The target is the type VI secretion system-associated protein TagF from Sphingomonas.

Target sequence: MVVPLPGNAVNMVQLFGKLPTHGDFLARGLSPAERDALDGWMSAGLSDVRGKLGAEFEDLYDRAPPWRFVTRAGALMNAGVMIPSIDSAGRRFPFYLAGLGLAPAQALDAAAQCEALLYRAFEEAWTVDRLAGEAGSIVPQPGETVHMEAVWWTAGGEDFPPVQLSGERPSGLFQTLLSARQEKA

Starting minibinder sequence: MEKKLSKKVKEFLKIRRKYSKHQDKYIKLMIAANRIFDKIANGEEVTEEDLKEYKEALEEYEKALKE

Modelled complex:
Amino acid sequence: MVVPLPGNAVNMVQLFGKLPTHGDFLARGLSPAERDALDGWMSAGLSDVRGKLGAEFEDLYDRAPPWRFVTRAGALMNAGVMIPSIDSAGRRFPFYLAGLGLAPAQALDAAAQCEALLYRAFEEAWTVDRLAGEAGSIVPQPGETVHMEAVWWTAGGEDFPPVQLSGERPSGLFQTLLSARQEKA
Amino acid sequence: MEKKLSKKVKEFLKIRRKYSKHQDKYIKLMIAANRIFDKIANGEEVTEEDLKEYKEALEEYEKALKE
């Protein structure tokens, strides 16, 4: 298994979750073990929060901000985004999009471009195959290097404070919905 | 490559667009803060330029939250 050198387009893309244009779960570029780990983490976290929030879940979920991440993978980095999403039937489940094998100086820009690309996919109603192709064409620009092994973050938004979490799949990520502030009250 | 989306899905997606602008401001703040914390952890001196960069990033982020 060969990982291309930094400075080129994203060479390996991973994605998992739901998109507005499809009725089923979508997965690309993931081994069975990787998919099971992502599915288990996202499903358990979402199910727990849905149970605790009850009738408030859909409003808070729909307004929840995007998350970005970087994770060290040996001498290279993986980076991407996870955004609250929905399928064509209106069933809510986040969408995870990542580029693999990045130079450490490219990881933050790759995450930013993944986020922008996924929002564009939402706005233009792309298929998953169109999204995967566009993600593979991302050319991350060099910038500041993140020195941490694995971090997820969100800048927050209306009713949501900013959060940083350590770890590759932090268990507390979905719990942040429980901490949302209800500014209108 | 146009797809027709239900009203429910379109309303959901409208909310998603609103949040994307804050991430760029927060990442600048996170980088500035992490630089300071890394210097402290490594026994390096935190400079006036480091503190200025952090303060400016914090102000920009706080302004973005009010939009």
């Amino acid at each position: 298994m060969v990982v291309p050198l930094p400075g080129n387009a994203v060479n390996m893309v991973q994605l998992f979750g739901k998109l507005p244009t499809h009725g089923d779960f979508l997965a690309r570029g993931l081994s069975p073990a990787e998919r099971d780990a992502l599915d288990g983490w996202m499903s358990a976290g979402l199910s727990d929060v849905r149970g605790k929030l009850g009738a408030e879940f859909e409003d808070l979920y729909d307004r929840a901000p995007p998350w970005r991440f970087v994770t060290r993978a040996g001498a290279l980095m993986n980076a991407g985004v996870m955004i609250p999403s929905i399928d064509s039937a209106g069933r809510r489940f986040p969408f995870y999009l990542a580029g693999l094998g990045l130079a450490p100086a490219q990881a933050l820009d790759a995450a930013a471009q993944c986020e922008a690309l996924l929002y564009r996919a939402f706005e233009e109603a792309w298929t998953v195959d169109r999204l995967a192709g566009e993600a593979g064409s991302i050319v991350p620009q060099p910038g500041e290097t993140v020195h941490m092994e694995a971090v997820w973050w969100t800048a927050g938004g209306e009713d949501f404070p900013p959060v940083q979490l350590s770890g590759e799949r932090p268990s507390g990520l979905f719990q942040t919905l429980l901490s949302a502030r209800q500014e209108k009250a | 490559m146009e797809k027709k989306l239900s009203k429910k899905v379109k309303e959901f997606l409208k909310i998603r667009r609103k949040y994307s602008k804050h991430q760029d401001k927060y990442i600048k703040l996170m980088i500035a803060a992490n630089r300071i914390f890394d210097k402290i952890a490594n026994g390096e001196e935190v400079t006036e330029e480091d503190l200025k960069e952090y303060k400016e990033a914090l102000e920009e982020y706080e302004k973005a939250l009010k939009e």

Every structure and outcome here is computed rather than measured, so real binding may differ.

## Variant 1: F12→Y

Given F12→Y in the binder, we would expect essentially unaltered binding. The phenylalanine, on the first helix, rests against target Y61, D62 and P84 through I86. Tyrosine keeps most of that and hydrogen bonds to the backbone of target P84 and S85, with no evident benefit. We keep the starting design as the parent sequence.

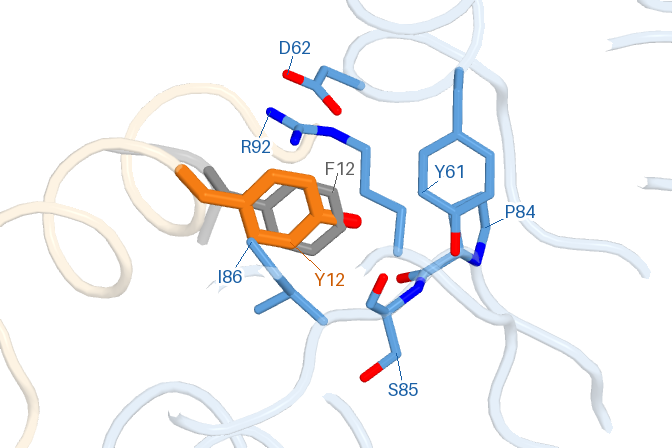
F12→Y beside target Y61, D62 and P84 through I86, with the old side chain gray, the new one orange and target residues blue. Each close-up shows one of several predicted models, with close polar atoms joined by dashes; the text follows the consensus of the predictions, so the two can differ.

## Variant 2: F12→D

With F12→D, the binder is predicted to bind more strongly than the parent sequence. Local chemistry doesn't explain this: the ring's packing disappears, and aspartate sits near the similarly negative target D62. But the binder shifts, letting its K8 form a salt bridge with D62 and its L5 reach target I86 and S88, which may account for the gain. We carry D12 forward.

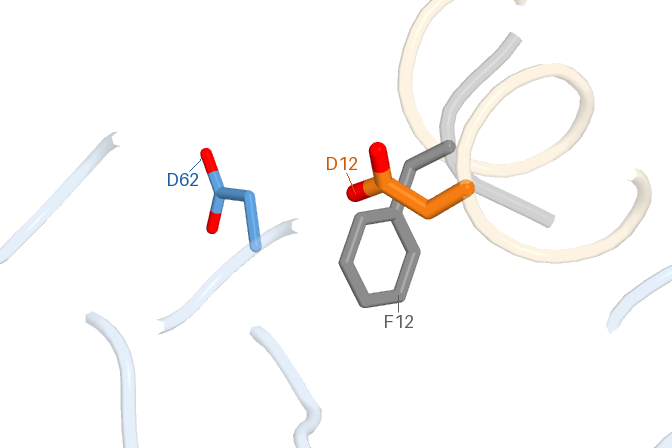
F12→D near target D62, with the old binder laid onto the new pose.

## Variant 3: I27→V

When we assess I27→V, modelled binding is stronger than for the parent sequence. Both side chains touch target L108 and W153. Perhaps the smaller valine lets the helix settle, since binder S20 gains a hydrogen bond to target E115 and binder M30 meets target W153. V27 stays.

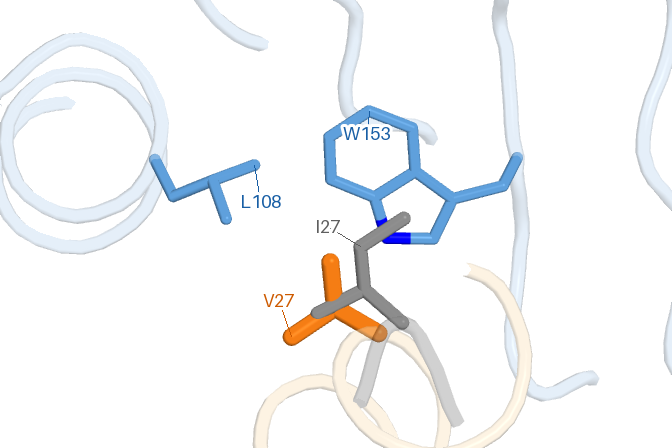
I27→V against target L108 and W153.

## Variant 4: H22→Q

Built into the parent sequence, H22→Q is predicted to leave binding about the same. Histidine only grazes target A155, and glutamine does likewise, so little is exchanged. We keep H22.

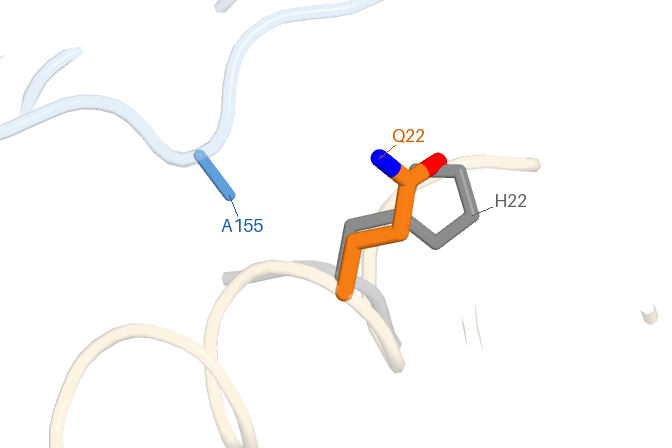
H22→Q near target A155.

## Variant 5: K8→W + R16→N + Y26→Q

For K8→W + R16→N + Y26→Q, the predicted effect on binding is strongly unfavorable. In the parent sequence, K8 pairs with target D62, R16 hydrogen bonds to the backbone of target D62 and A64, and Y26 lies against target W153 through A155 and P162. The variant cannot be placed reliably on the target, so we can't read its new contacts or blame any single edit. We discard it.

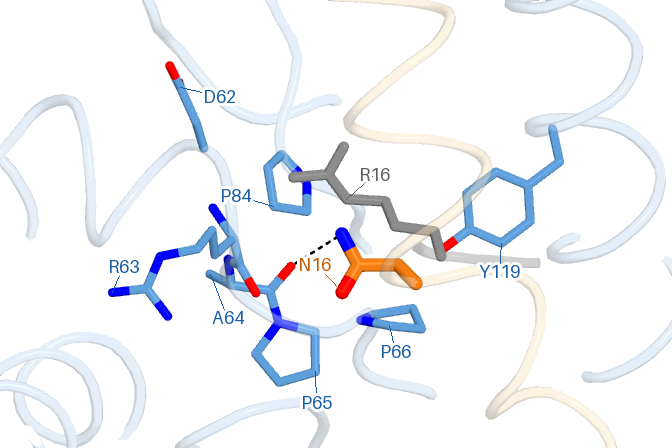
R16→N amid target D62 through P66, P84 and Y119.

## Variant 6: R16→M

Given R16→M, we would expect diminished binding. Methionine still touches target P84 and Y119 and adds I83 and F122, but it cannot donate arginine's hydrogen bonds to the target backbone at D62 and A64. The extra nonpolar contact apparently doesn't repay that loss. R16 stays.

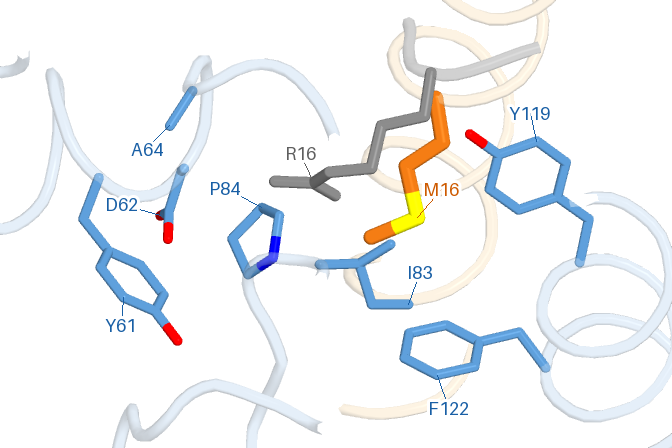
R16→M among target D62, A64, I83, P84, Y119 and F122.

## Variant 7: N34→Q

With N34→Q, computed binding is stronger than for the parent sequence. Asparagine hydrogen bonds to target Q164. Glutamine, one carbon longer, instead bonds to the backbone of target T145 and H147 and leans on V146 and H147. That extra reach seems to suit this loop, and we carry Q34 forward.

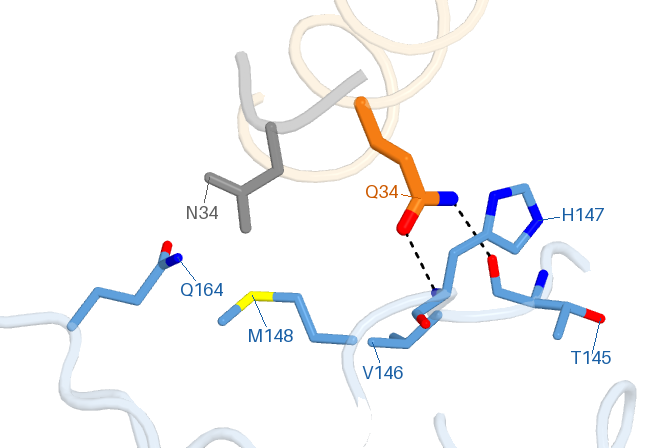
N34→Q with target T145 through M148 and Q164.

## Variant 8: L13→M + R17→Q + S20→D

Assessed together, L13→M + R17→Q + S20→D give far weaker predicted binding than the parent sequence. Binder position 13 loses touch with target E123, and position 17 loses its salt bridge to that same residue. At position 20, a hydrogen bond to target E115 gives way to neighboring negative charges. Making the binder more negative along this acidic stretch probably hurts, though we can't separate the edits. None is kept.

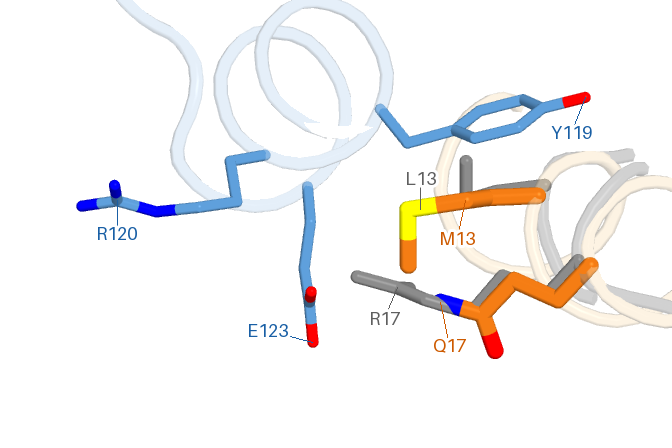
L13→M + R17→Q beside target Y119, R120 and E123.

## Variant 9: Q23→K

Introduced into the parent sequence, Q23→K greatly loosens modelled binding. Glutamine hydrogen bonds to the backbone of target P66 and A155 and sits against R68. Lysine finds no lasting contact, and the binder docks differently. A plausible cause is its positive charge so near target R68. We keep Q23.

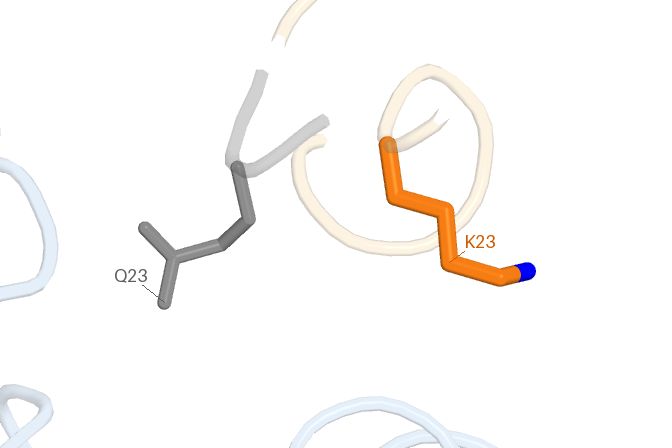
Q23→K with the old binder laid onto the new pose and no target residue close enough to draw.

## Variant 10: S20→M

For S20→M, the predicted effect on binding is neutral. Serine's hydrogen bond to target E115 is traded for packing against E115, A116 and Y119, and the exchange appears roughly even. The parent sequence stands.

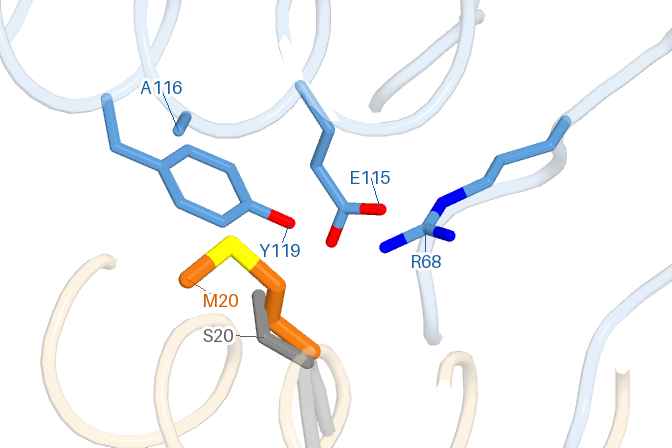
S20→M beside target R68, E115, A116 and Y119.

## Variant 11: R16→Y

Given R16→Y, the expectation is weaker binding. Tyrosine lies against target A116 and Y119, giving up arginine's contact with P84 and its backbone hydrogen bonds at D62 and A64. Binder K8 gains contacts while binder M1 and L5 lose some. A ring seems a poor replacement for arginine's long, hydrogen-donating side chain, so R16 remains.

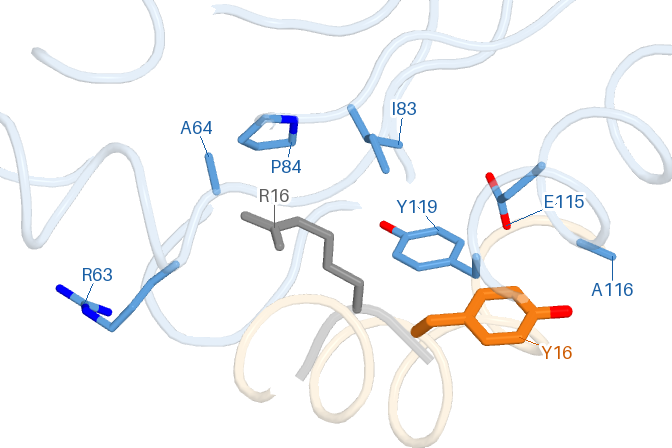
R16→Y among target A64, P84, A116 and Y119.

## Variant 12: R16→M + S20→M + Q23→M

With R16→M + S20→M + Q23→M, the binder is predicted to bind about as strongly as the parent sequence. Each position loses hydrogen bonding, while M20 spreads over target E115, A116 and Y119, and M23 keeps glutamine's neighbors and adds target W153. Since R16→M alone is unfavorable and S20→M neutral, M23 may be compensating, possibly together with M20. We don't adopt the set.

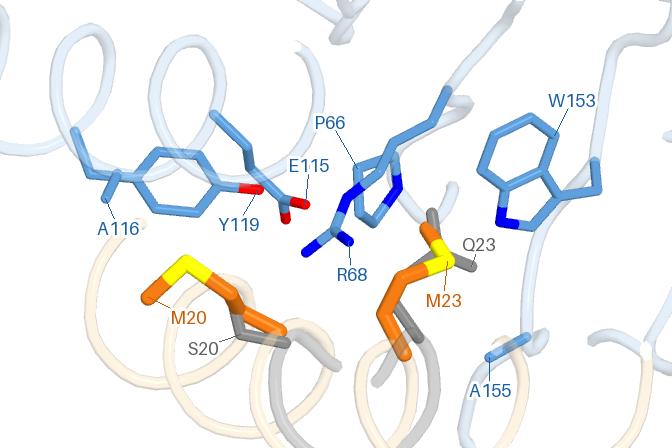
Q23→M + S20→M with target P66, R68, E115, A116, Y119 and W153.

## Variant 13: Y19→W

When we assess Y19→W, modelled binding is weaker than for the parent sequence. Tyrosine hydrogen bonds to the backbone of target R63 and nestles against A64, P65, P66 and G157. Tryptophan touches only target G157 and E158, suggesting that the larger ring fits poorly between these loops. We keep Y19.

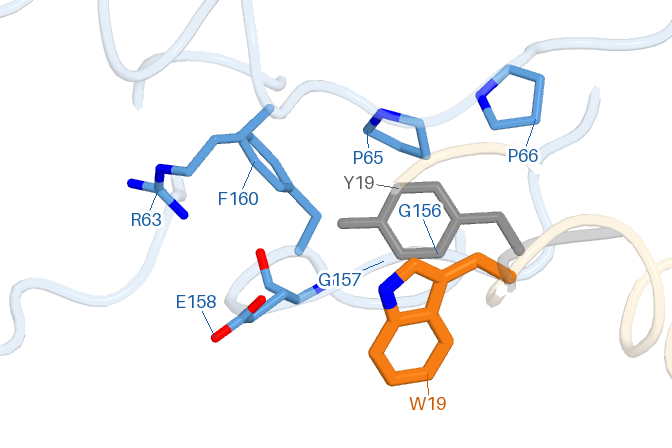
Y19→W near target R63, P65, P66, G157 and E158.

## Variant 14: S20→M + H22→Q + Q23→M

Built into the parent sequence, S20→M + H22→Q + Q23→M tightens predicted binding. The methionines give up the old hydrogen bonds, with M20 covering target E115, A116 and Y119, and M23 contacting target P66, R68, W153 and A155. Where binder H22 only brushes the target, Q22 now hydrogen bonds to the backbone of A155 and G156.

S20→M and H22→Q are each neutral in earlier parent sequences, and Q23→M isn't tested alone, so no single edit earns the credit. Perhaps Q22 takes over bonding to the loop while M23 supplies packing. All three go forward.

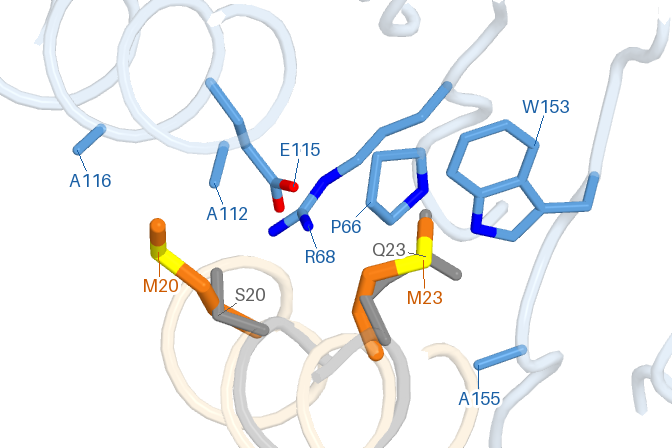
Q23→M + S20→M with target P66, R68, E115, A116, W153 and A155.

## Variant 15: M20→Q

For M20→Q, the computed effect on binding is neutral. Glutamine keeps contact with target Y119 but leaves E115 and A116, while binder I15 picks up target R63. Methionine's broader packing therefore looks dispensable, though with nothing gained we retain M20.

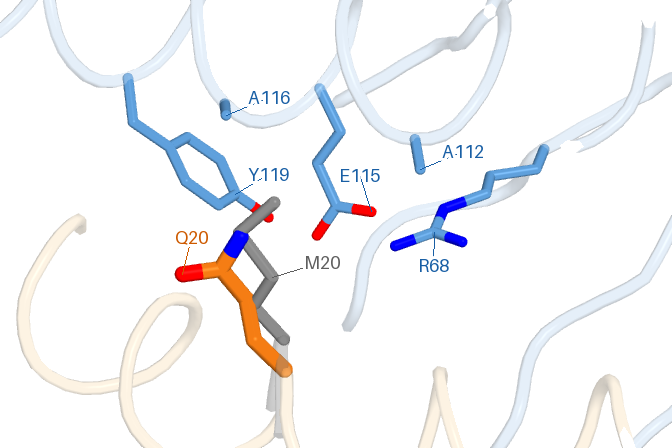
M20→Q beside target E115, A116 and Y119.

## Variant 16: R16→E

Given R16→E, we would expect sharply diminished binding. Glutamate touches only target Y119, losing P84 and the backbone hydrogen bonds to D62 and A64. The salt bridge from binder K8 to target D62 goes too. A negative charge probably suits neither those backbone carbonyls nor the acidic D62. R16 stays.

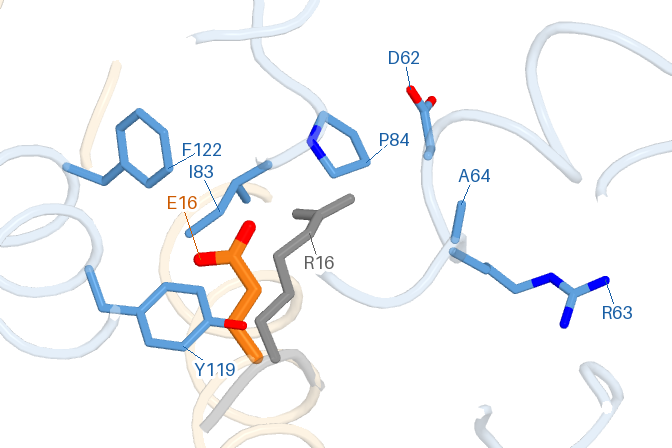
R16→E among target D62, A64, P84, Y119 and F122.

## Variant 17: R35→M

With R35→M, predicted binding is about as strong as for the parent sequence. Arginine's salt bridge to target E144 disappears, and methionine finds no stable partner. That bridge seems to contribute little, and the parent sequence is unchanged.

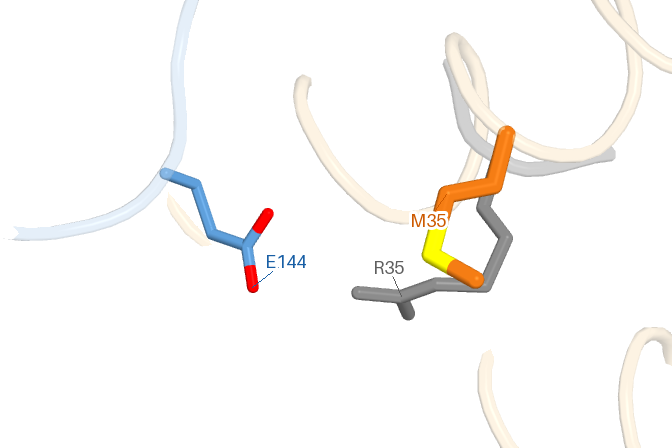
R35→M near target E144.

## What the predictions favor

The best design is variant 14, carrying F12→D + S20→M + H22→Q + Q23→M + I27→V + N34→Q. It is predicted to bind far better than the starting design, with a confidently modelled interface.

Final sequence: MEKKLSKKVKEDLKIRRKYMKQMDKYVKLMIAAQRIFDKIANGEEVTEEDLKEYKEALEEYEKALKE

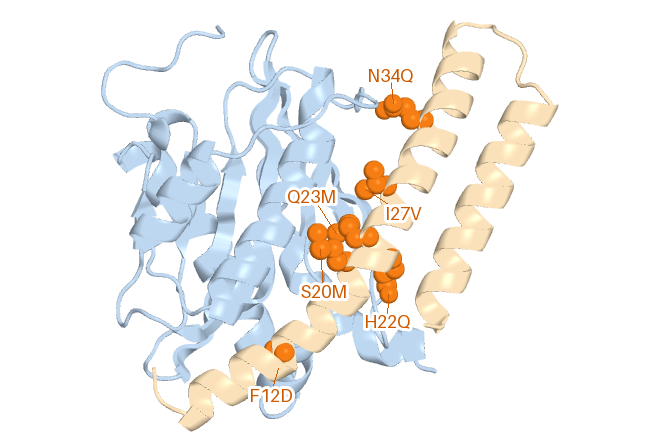
The whole final complex, with the target pale blue, the binder pale orange and side chains that differ from the start as orange spheres.

So what does TagF want? The predictions favor a binder whose long first helix carries nearly all of the interface. At binder position 16 they favor arginine, donating hydrogen bonds to the target backbone at D62 and A64, over methionine, tyrosine and especially glutamate. They prefer tyrosine to tryptophan at 19, compact valine at 27 against target L108 and W153, and glutamine at 34 to reach the loop at target T145 through H147.

Methionines at binder positions 20 and 23 with glutamine at 22 are favored as a set, although 20 also accepts glutamine. Aspartate is favored over an aromatic ring at 12, apparently through a shift of the whole binder, and position 35 can do without its salt bridge.

Finally, the predictions argue against lysine at binder position 23, near target R68, and against the combined edits tried at 8, 16 and 26. They also suggest, from combined edits only, that we avoid making the binder more negative where it faces target E115 and E123.